# Nanobody mutations against Bordetella flagellar protein FliJ

Target, FliJ: MSTPSPDPAQTLRQAADRLARARRAHEHGERGLALLMQSRENFINSLRNTGLNYAQAKIKFDICLEQQRDLQKRITRELEYAQRNYLQLVSDTAKV

Starting nanobody, numbered sequentially along the chain: EVQLVESGGGLVQAGGSLRLSCVASGINSNLDFMAWYRQPPGNERDWVATINSDGTKYADSVKGRFTVSRDNAKNTLYLQMNSLEPEDTATYYCWDVINAIWGQGTLVTVSS

A model of the two together, with the target as the first chain:
């Protein structure tokens, strides 16, 4: 059973769509991270209401912040890949 | 430990609506700081909304169409999605910010 080769124009459009989504995810992730940082005091207070002292609550916030920053790093790496892939495909298409 | 289970995903026509549920269970589960993310096929997770003590914040792309709510008696977080578009197609995850725990995800497919 054979499958048709991808149309070069379709491949380029798919790469452009992936790049657009990666850009939006990066912008959204930056805002989500900013909101977490802006909520630090409320986050700590919420944890203290569960019985943690300030030092314990701060440690949990720092862990949460680190995990959110790690996700943002992954999002940024995917944006960089999507951009490089798109530019390579544009270059390959122009060589025809 | 805390467990999150999303449900309510499925196939829907553009312009349609779906309500997703995220049931939190286990020791120390709570709904005070929760978020929704979505992961389109082939992309990384994309922030959708966050609910905390200050209220709910939304990504610009979903503002006015999506609403987060919660039912503390059922320990459930909801995402009401209206005016769905094909670009909303993704696996949707809930995220417990305090416990740093993801759910397993529920797939939403929006057909044109």
């Amino acid at each position: 059973m054979s499958t048709p080769s991808p149309d070069p124009a379709q491949t380029l459009r798919q790469a452009a769509d992936r790049l657009a989504r990666a850009r939006r995810a990066h912008e959204h992730g930056e805002r989500g991270l900013a909101l977490l940082m802006q909520s630090r005091e409320n986050f700590i207070n919420s944890l203290r209401n569960t019985g943690l002292n300030y030092a314990q609550a701060k440690i949990k916030f720092d862990i949460c912040l680190e995990q959110q920053r790690d996700l943002q790093k992954r999002i940024t790496r995917e944006l960089e890949y999507a951009q490089r892939n798109y530019l390579q495909l544009v270059s390959d298409t122009a060589k025809v | 430990e805390v467990q999150l289970v999303e449900s309510g995903g499925g196939l829907v026509q553009a312009g349609g609506s779906l309500r997703l549920s995220c049931v939190a269970s286990g020791i120390n589960s709570n709904l005070d700081f929760m978020a929704w993310y979505r992961q389109p096929p082939g992309n990384e997770r994309d922030w959708v909304a966050t609910i905390n003590s200050d209220g709910t914040k939304y990504a610009d792309s979903v503002k006015g169409r999506f609403t987060v709510s919660r039912d503390n008696a059922k320990n459930t977080l909801y995402l009401q999605m209206n005016s769905l578009e094909p670009e909303d197609t993704a696996t949707y995850y809930c995220w417990d910010v305090i416990n740093a725990i993801w759910g397993q995800g529920t797939l939403v497919t929006v057909s044109s």

All structures and effects described here come from computation, and none has been measured in an experiment.

## Trial 1: A59V

Q: The starting nanobody is the first template. What happens when its CDR2 alanine A59 becomes valine?

A: The mutation is expected to hurt badly. A59 rests against the target's H28, whereas the valine variant has no reliable predicted binding mode. A branched side chain may be too bulky for this spot.

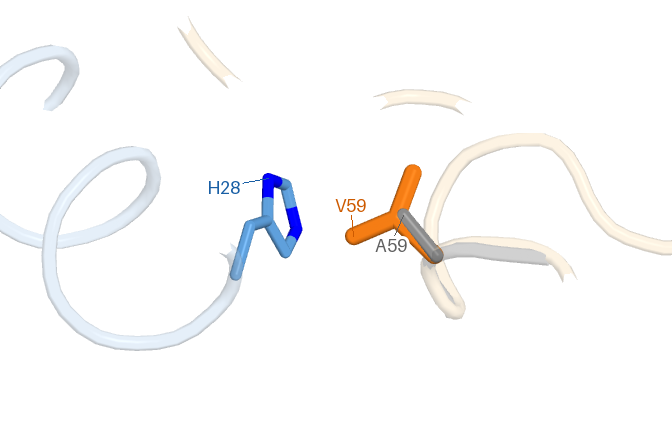
A59V beside target H28, with the old side chain in gray, the new one in orange and target residues in blue. Here and below, any dashes link polar atoms that lie close in one sampled model; the description keeps to bonds found in a majority of the models.

## Trial 2: Y58H

Q: How does histidine compare with tyrosine at CDR2 position 58?

A: It is expected to hurt a great deal. The binder's Y58 only grazes target R31, yet with histidine the complex cannot be placed with confidence. So slight a contact does not explain the loss.

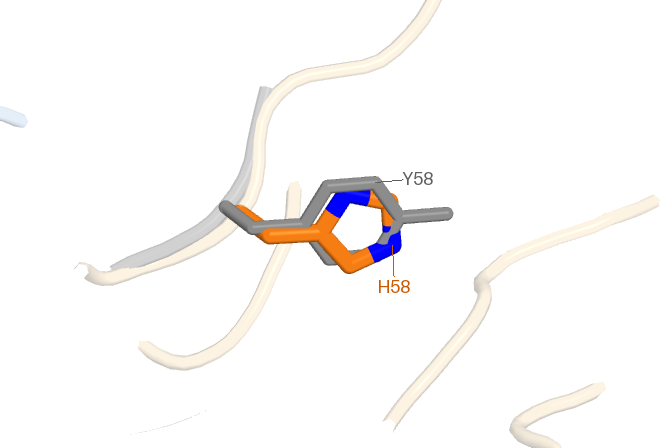
Y58H, with no target residue close enough to be drawn.

## Trial 3: F33L

Q: What does leucine do in place of F33 in CDR1?

A: Expect it to hurt severely. The binder's ring lies against target N42, F43 and S46, and no dependable pose emerges without it. Leucine is also hydrophobic, so the ring's size or flat shape probably matters.

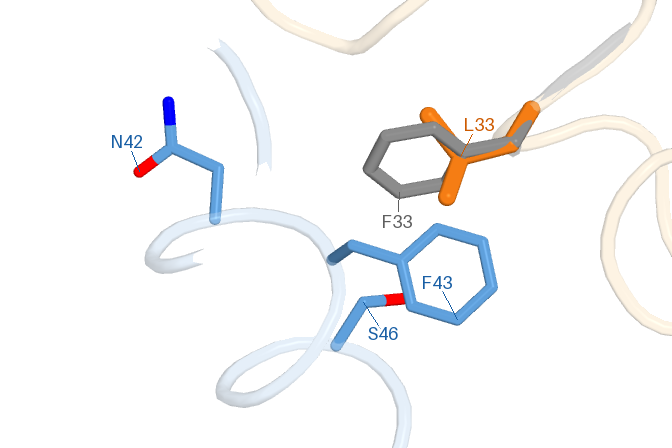
F33L with target N42, F43 and S46.

## Trial 4: D54R

Q: What follows from reversing the charge of D54 in CDR2?

A: Arginine is expected to hurt greatly. The binder's aspartate forms a hydrogen bond with target N42, while the variant's placement is uncertain. A long, positive side chain may fit poorly where a short, negative one sits.

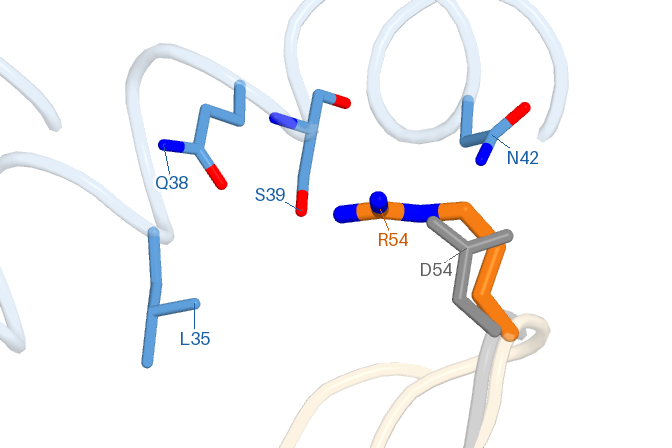
D54R with target L35, Q38, S39 and N42.

## Trial 5: D54H

Q: And histidine at the same CDR2 position?

A: This too is expected to hurt badly. Histidine can form hydrogen bonds, but no convincing complex replaces the one in which D54 meets target N42. Both substitutes add bulk and remove a negative charge, and either change could be responsible.

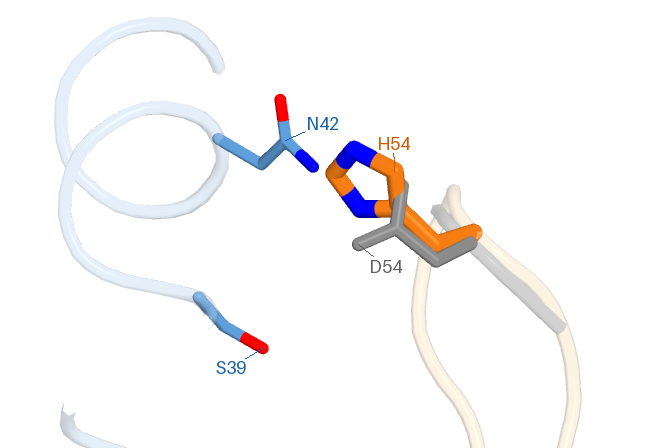
D54H with target S39 and N42.

## Trial 6: D32Q

Q: How does the binder respond to glutamine at CDR1 position 32?

A: The mutation is expected to hurt substantially. D32 hardly reaches target S46, but the longer, neutral glutamine leaves the docking unresolved. The contacts offer no clear reason, although aspartate might help shape the loop.

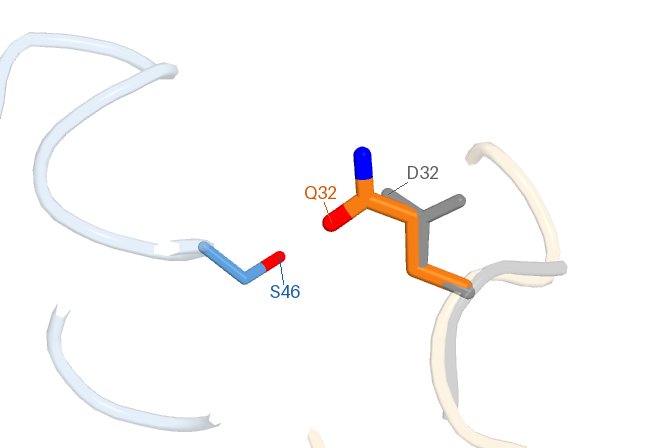
D32Q near target S46.

## Trial 7: N52F

Q: What happens when polar N52 in CDR2 becomes phenylalanine?

A: This mutation is expected to help greatly. Asparagine makes a hydrogen bond to target S39, whereas phenylalanine lies across L35, L36 and S39. Covering the target's leucines with a nonpolar ring plausibly outweighs the lost bond.

Elsewhere, binder I98 gains a backbone hydrogen bond to target K60. Binder D54 loses its bond to target N42, which is thus dispensable here, and binder V97 draws away from target F43. N52F is carried forward in the template.

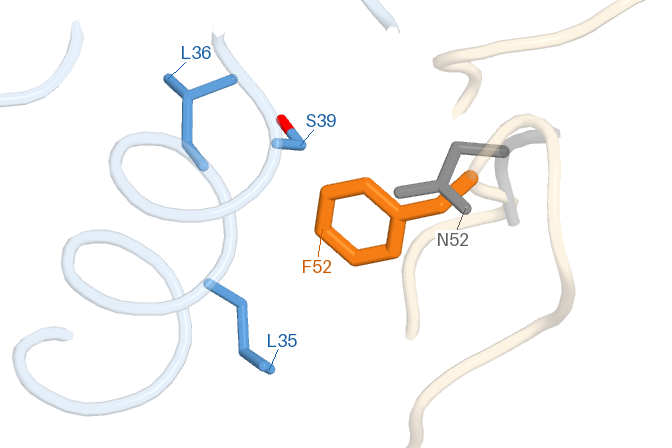
N52F with target L35, L36 and S39.

## Trial 8: F33N

Q: With F52 in place, what is the effect of asparagine at CDR1 position 33?

A: It is expected to hurt heavily. In this template, binder F33 sits against target F43, and the variant yields no trustworthy pose. A small polar amide is probably a poor substitute in that aromatic pairing.

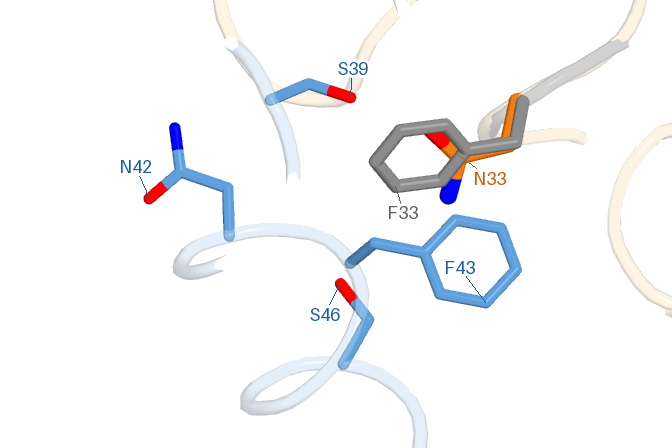
F33N with target S39, N42, F43 and S46.

## Trial 9: V97N

Q: How does asparagine fare in place of V97 in CDR3?

A: Expect this change to hurt a lot. The binder's valine lightly brushes target L36, F43 and C64, and with asparagine the binding mode becomes uncertain. These nonpolar neighbors would likely offer an amide little compensation for leaving water.

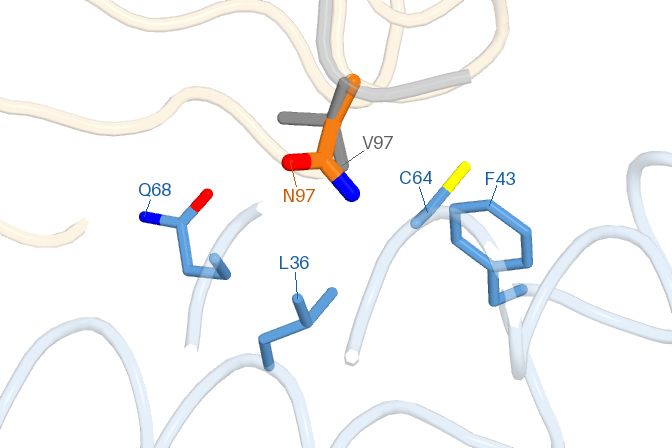
V97N with target L36, F43, C64 and Q68.

## Trial 10: Y58V

Q: What does a small hydrophobic residue do at CDR2 position 58?

A: Valine is expected to hurt severely. Binder Y58 still only skims target R31, yet replacing it again leaves no credible complex. Its importance may lie within the nanobody itself.

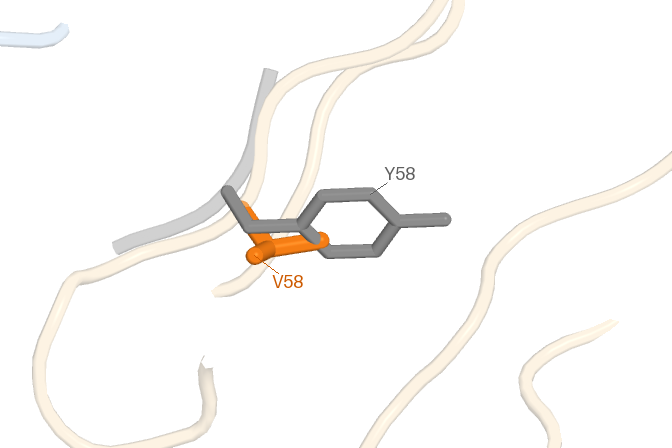
Y58V, with no target residue within drawing range.

## Trial 11: F33D

Q: What comes of an acidic residue at CDR1 position 33?

A: Aspartate is expected to hurt badly. It removes the binder ring that meets target F43, and no reliable arrangement is found. Burying a charge is probably costly, but the missing ring is what the leucine, asparagine and aspartate variants share.

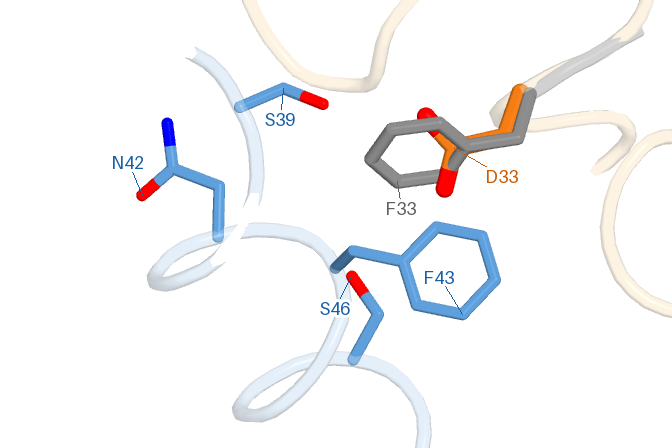
F33D with target S39, N42, F43 and S46.

## Trial 12: Y58N

Q: How does the small polar asparagine behave at CDR2 position 58?

A: Like histidine and valine, it is expected to hurt greatly. The pose is again uncertain, which the tyrosine's faint contact with target R31 cannot account for. All these substitutes are smaller, so the full tyrosine may brace the binder's local structure.

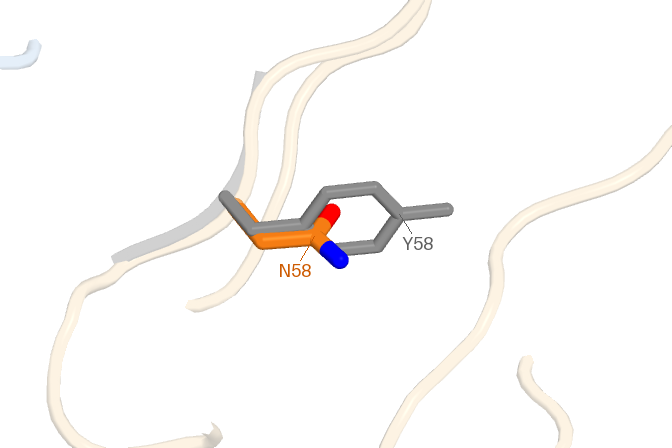
Y58N, with no target residue near enough to appear.

## Trial 13: K57E

Q: What happens when K57 in CDR2 trades its positive charge for a negative one?

A: The swap is expected to hurt substantially. The binder's lysine leans on target L35, while the glutamate variant has no well-defined placement. Glutamate's shorter hydrocarbon stretch may cover the leucine less well, although the charge could also matter.

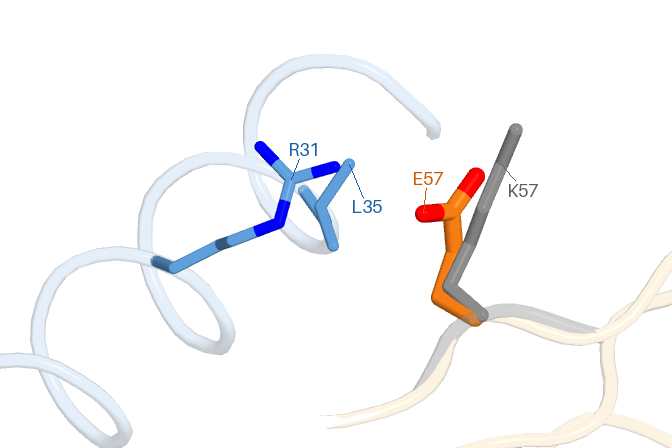
K57E with target R31 and L35.

## Trial 14: A100W

Q: What is the effect of tryptophan at CDR3 position 100?

A: Expect it to hurt severely. Binder A100 just reaches target Q67, and with tryptophan no convincing pose remains. The large ring may crowd the target helix or disturb the loop.

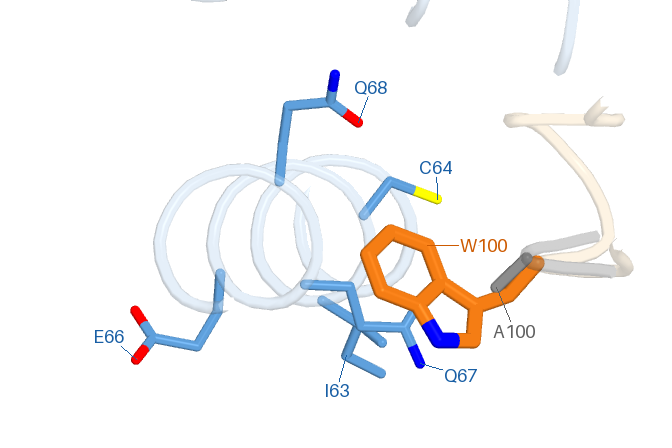
A100W with target I63, C64, E66, Q67 and Q68.

## Trial 15: V97M

Q: How does methionine compare with valine at CDR3 position 97?

A: Methionine is expected to help. Where valine only brushes target L36, F43 and C64, methionine settles against C64. Together with the asparagine result, this suggests a site suited to a nonpolar side chain with some reach.

Binder W95 also comes to rest on target C64 and forms a hydrogen bond with Q67, while binder R45 meets target L71. The backbone bond from binder I98 to target K60 is lost. V97M joins N52F in the template.

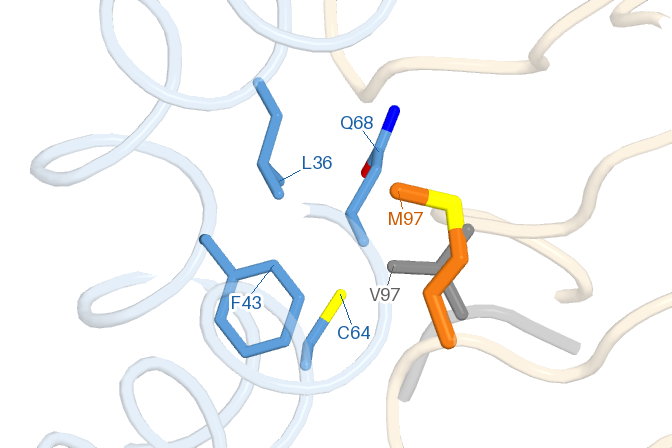
V97M with target L36, F43, C64 and Q68.

## Trial 16: N30L

Q: What does leucine do in place of N30 in CDR1?

A: It is expected to hurt a great deal. Binder N30 lies at the fringe of the interface, grazing target T50. The leucine variant docks differently, with L30 only skimming target Q67 and L71. These weak contacts do not explain the shift.

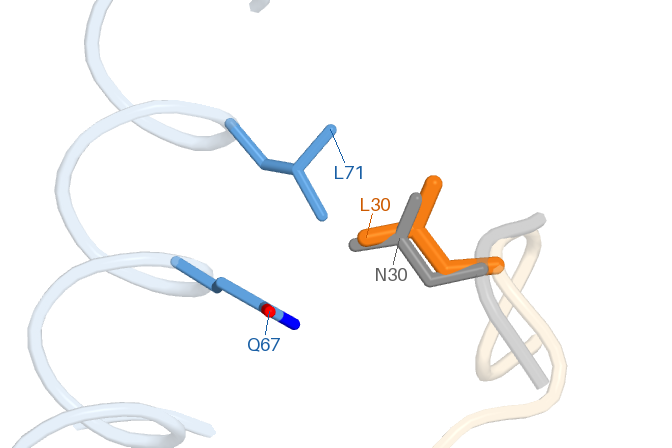
N30L with target Q67 and L71, the old binder laid onto the new pose.

## The resulting design

The best design is N52F+V97M. It is predicted to bind much better than the starting nanobody, and its modelled interface is a confident one.

Its sequence: EVQLVESGGGLVQAGGSLRLSCVASGINSNLDFMAWYRQPPGNERDWVATIFSDGTKYADSVKGRFTVSRDNAKNTLYLQMNSLEPEDTATYYCWDMINAIWGQGTLVTVSS

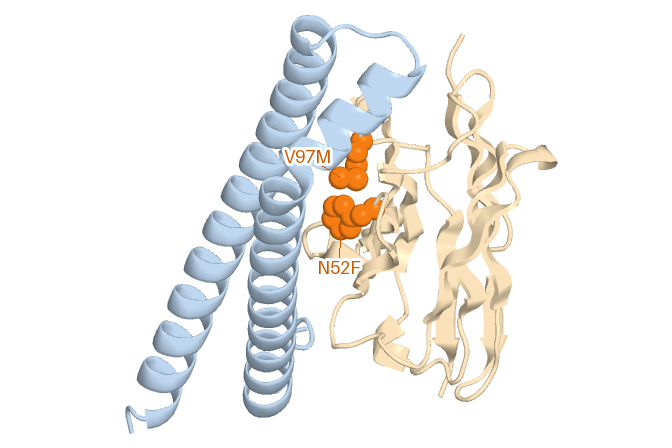
The whole final complex, with the target in pale blue, the binder in pale orange and the side chains changed by N52F+V97M as orange spheres.

## What FliJ wants from a binder

The predictions favor nonpolar coverage of the target's helices. An aromatic ring at binder position 52 suits target L35 and L36, and a flexible hydrophobic chain at 97 suits target C64. They also favor keeping binder F33 against target F43, K57 against L35 and the small A59 against H28.

Untested positions carry the rest of the modelled interface. Binder W47 covers the target around H28 and L35, I98 meets F43 and L47, and W95 meets C64, Q67 and Q68. Binder Y37, R45 and W102 gather around target L71. Among the polar contacts, binder E44 and D60 form salt bridges with target R74 and R31 respectively, and binder D46 hydrogen-bonds to target H28.

In the binder, the predictions argue against removing the ring at 33, placing a polar amide at 97, adding bulk at 54, 59 or 100, and reversing the charge at 57. They also favor retaining N30, D32 and Y58, whose replacements are expected to hurt despite how little these side chains touch the target.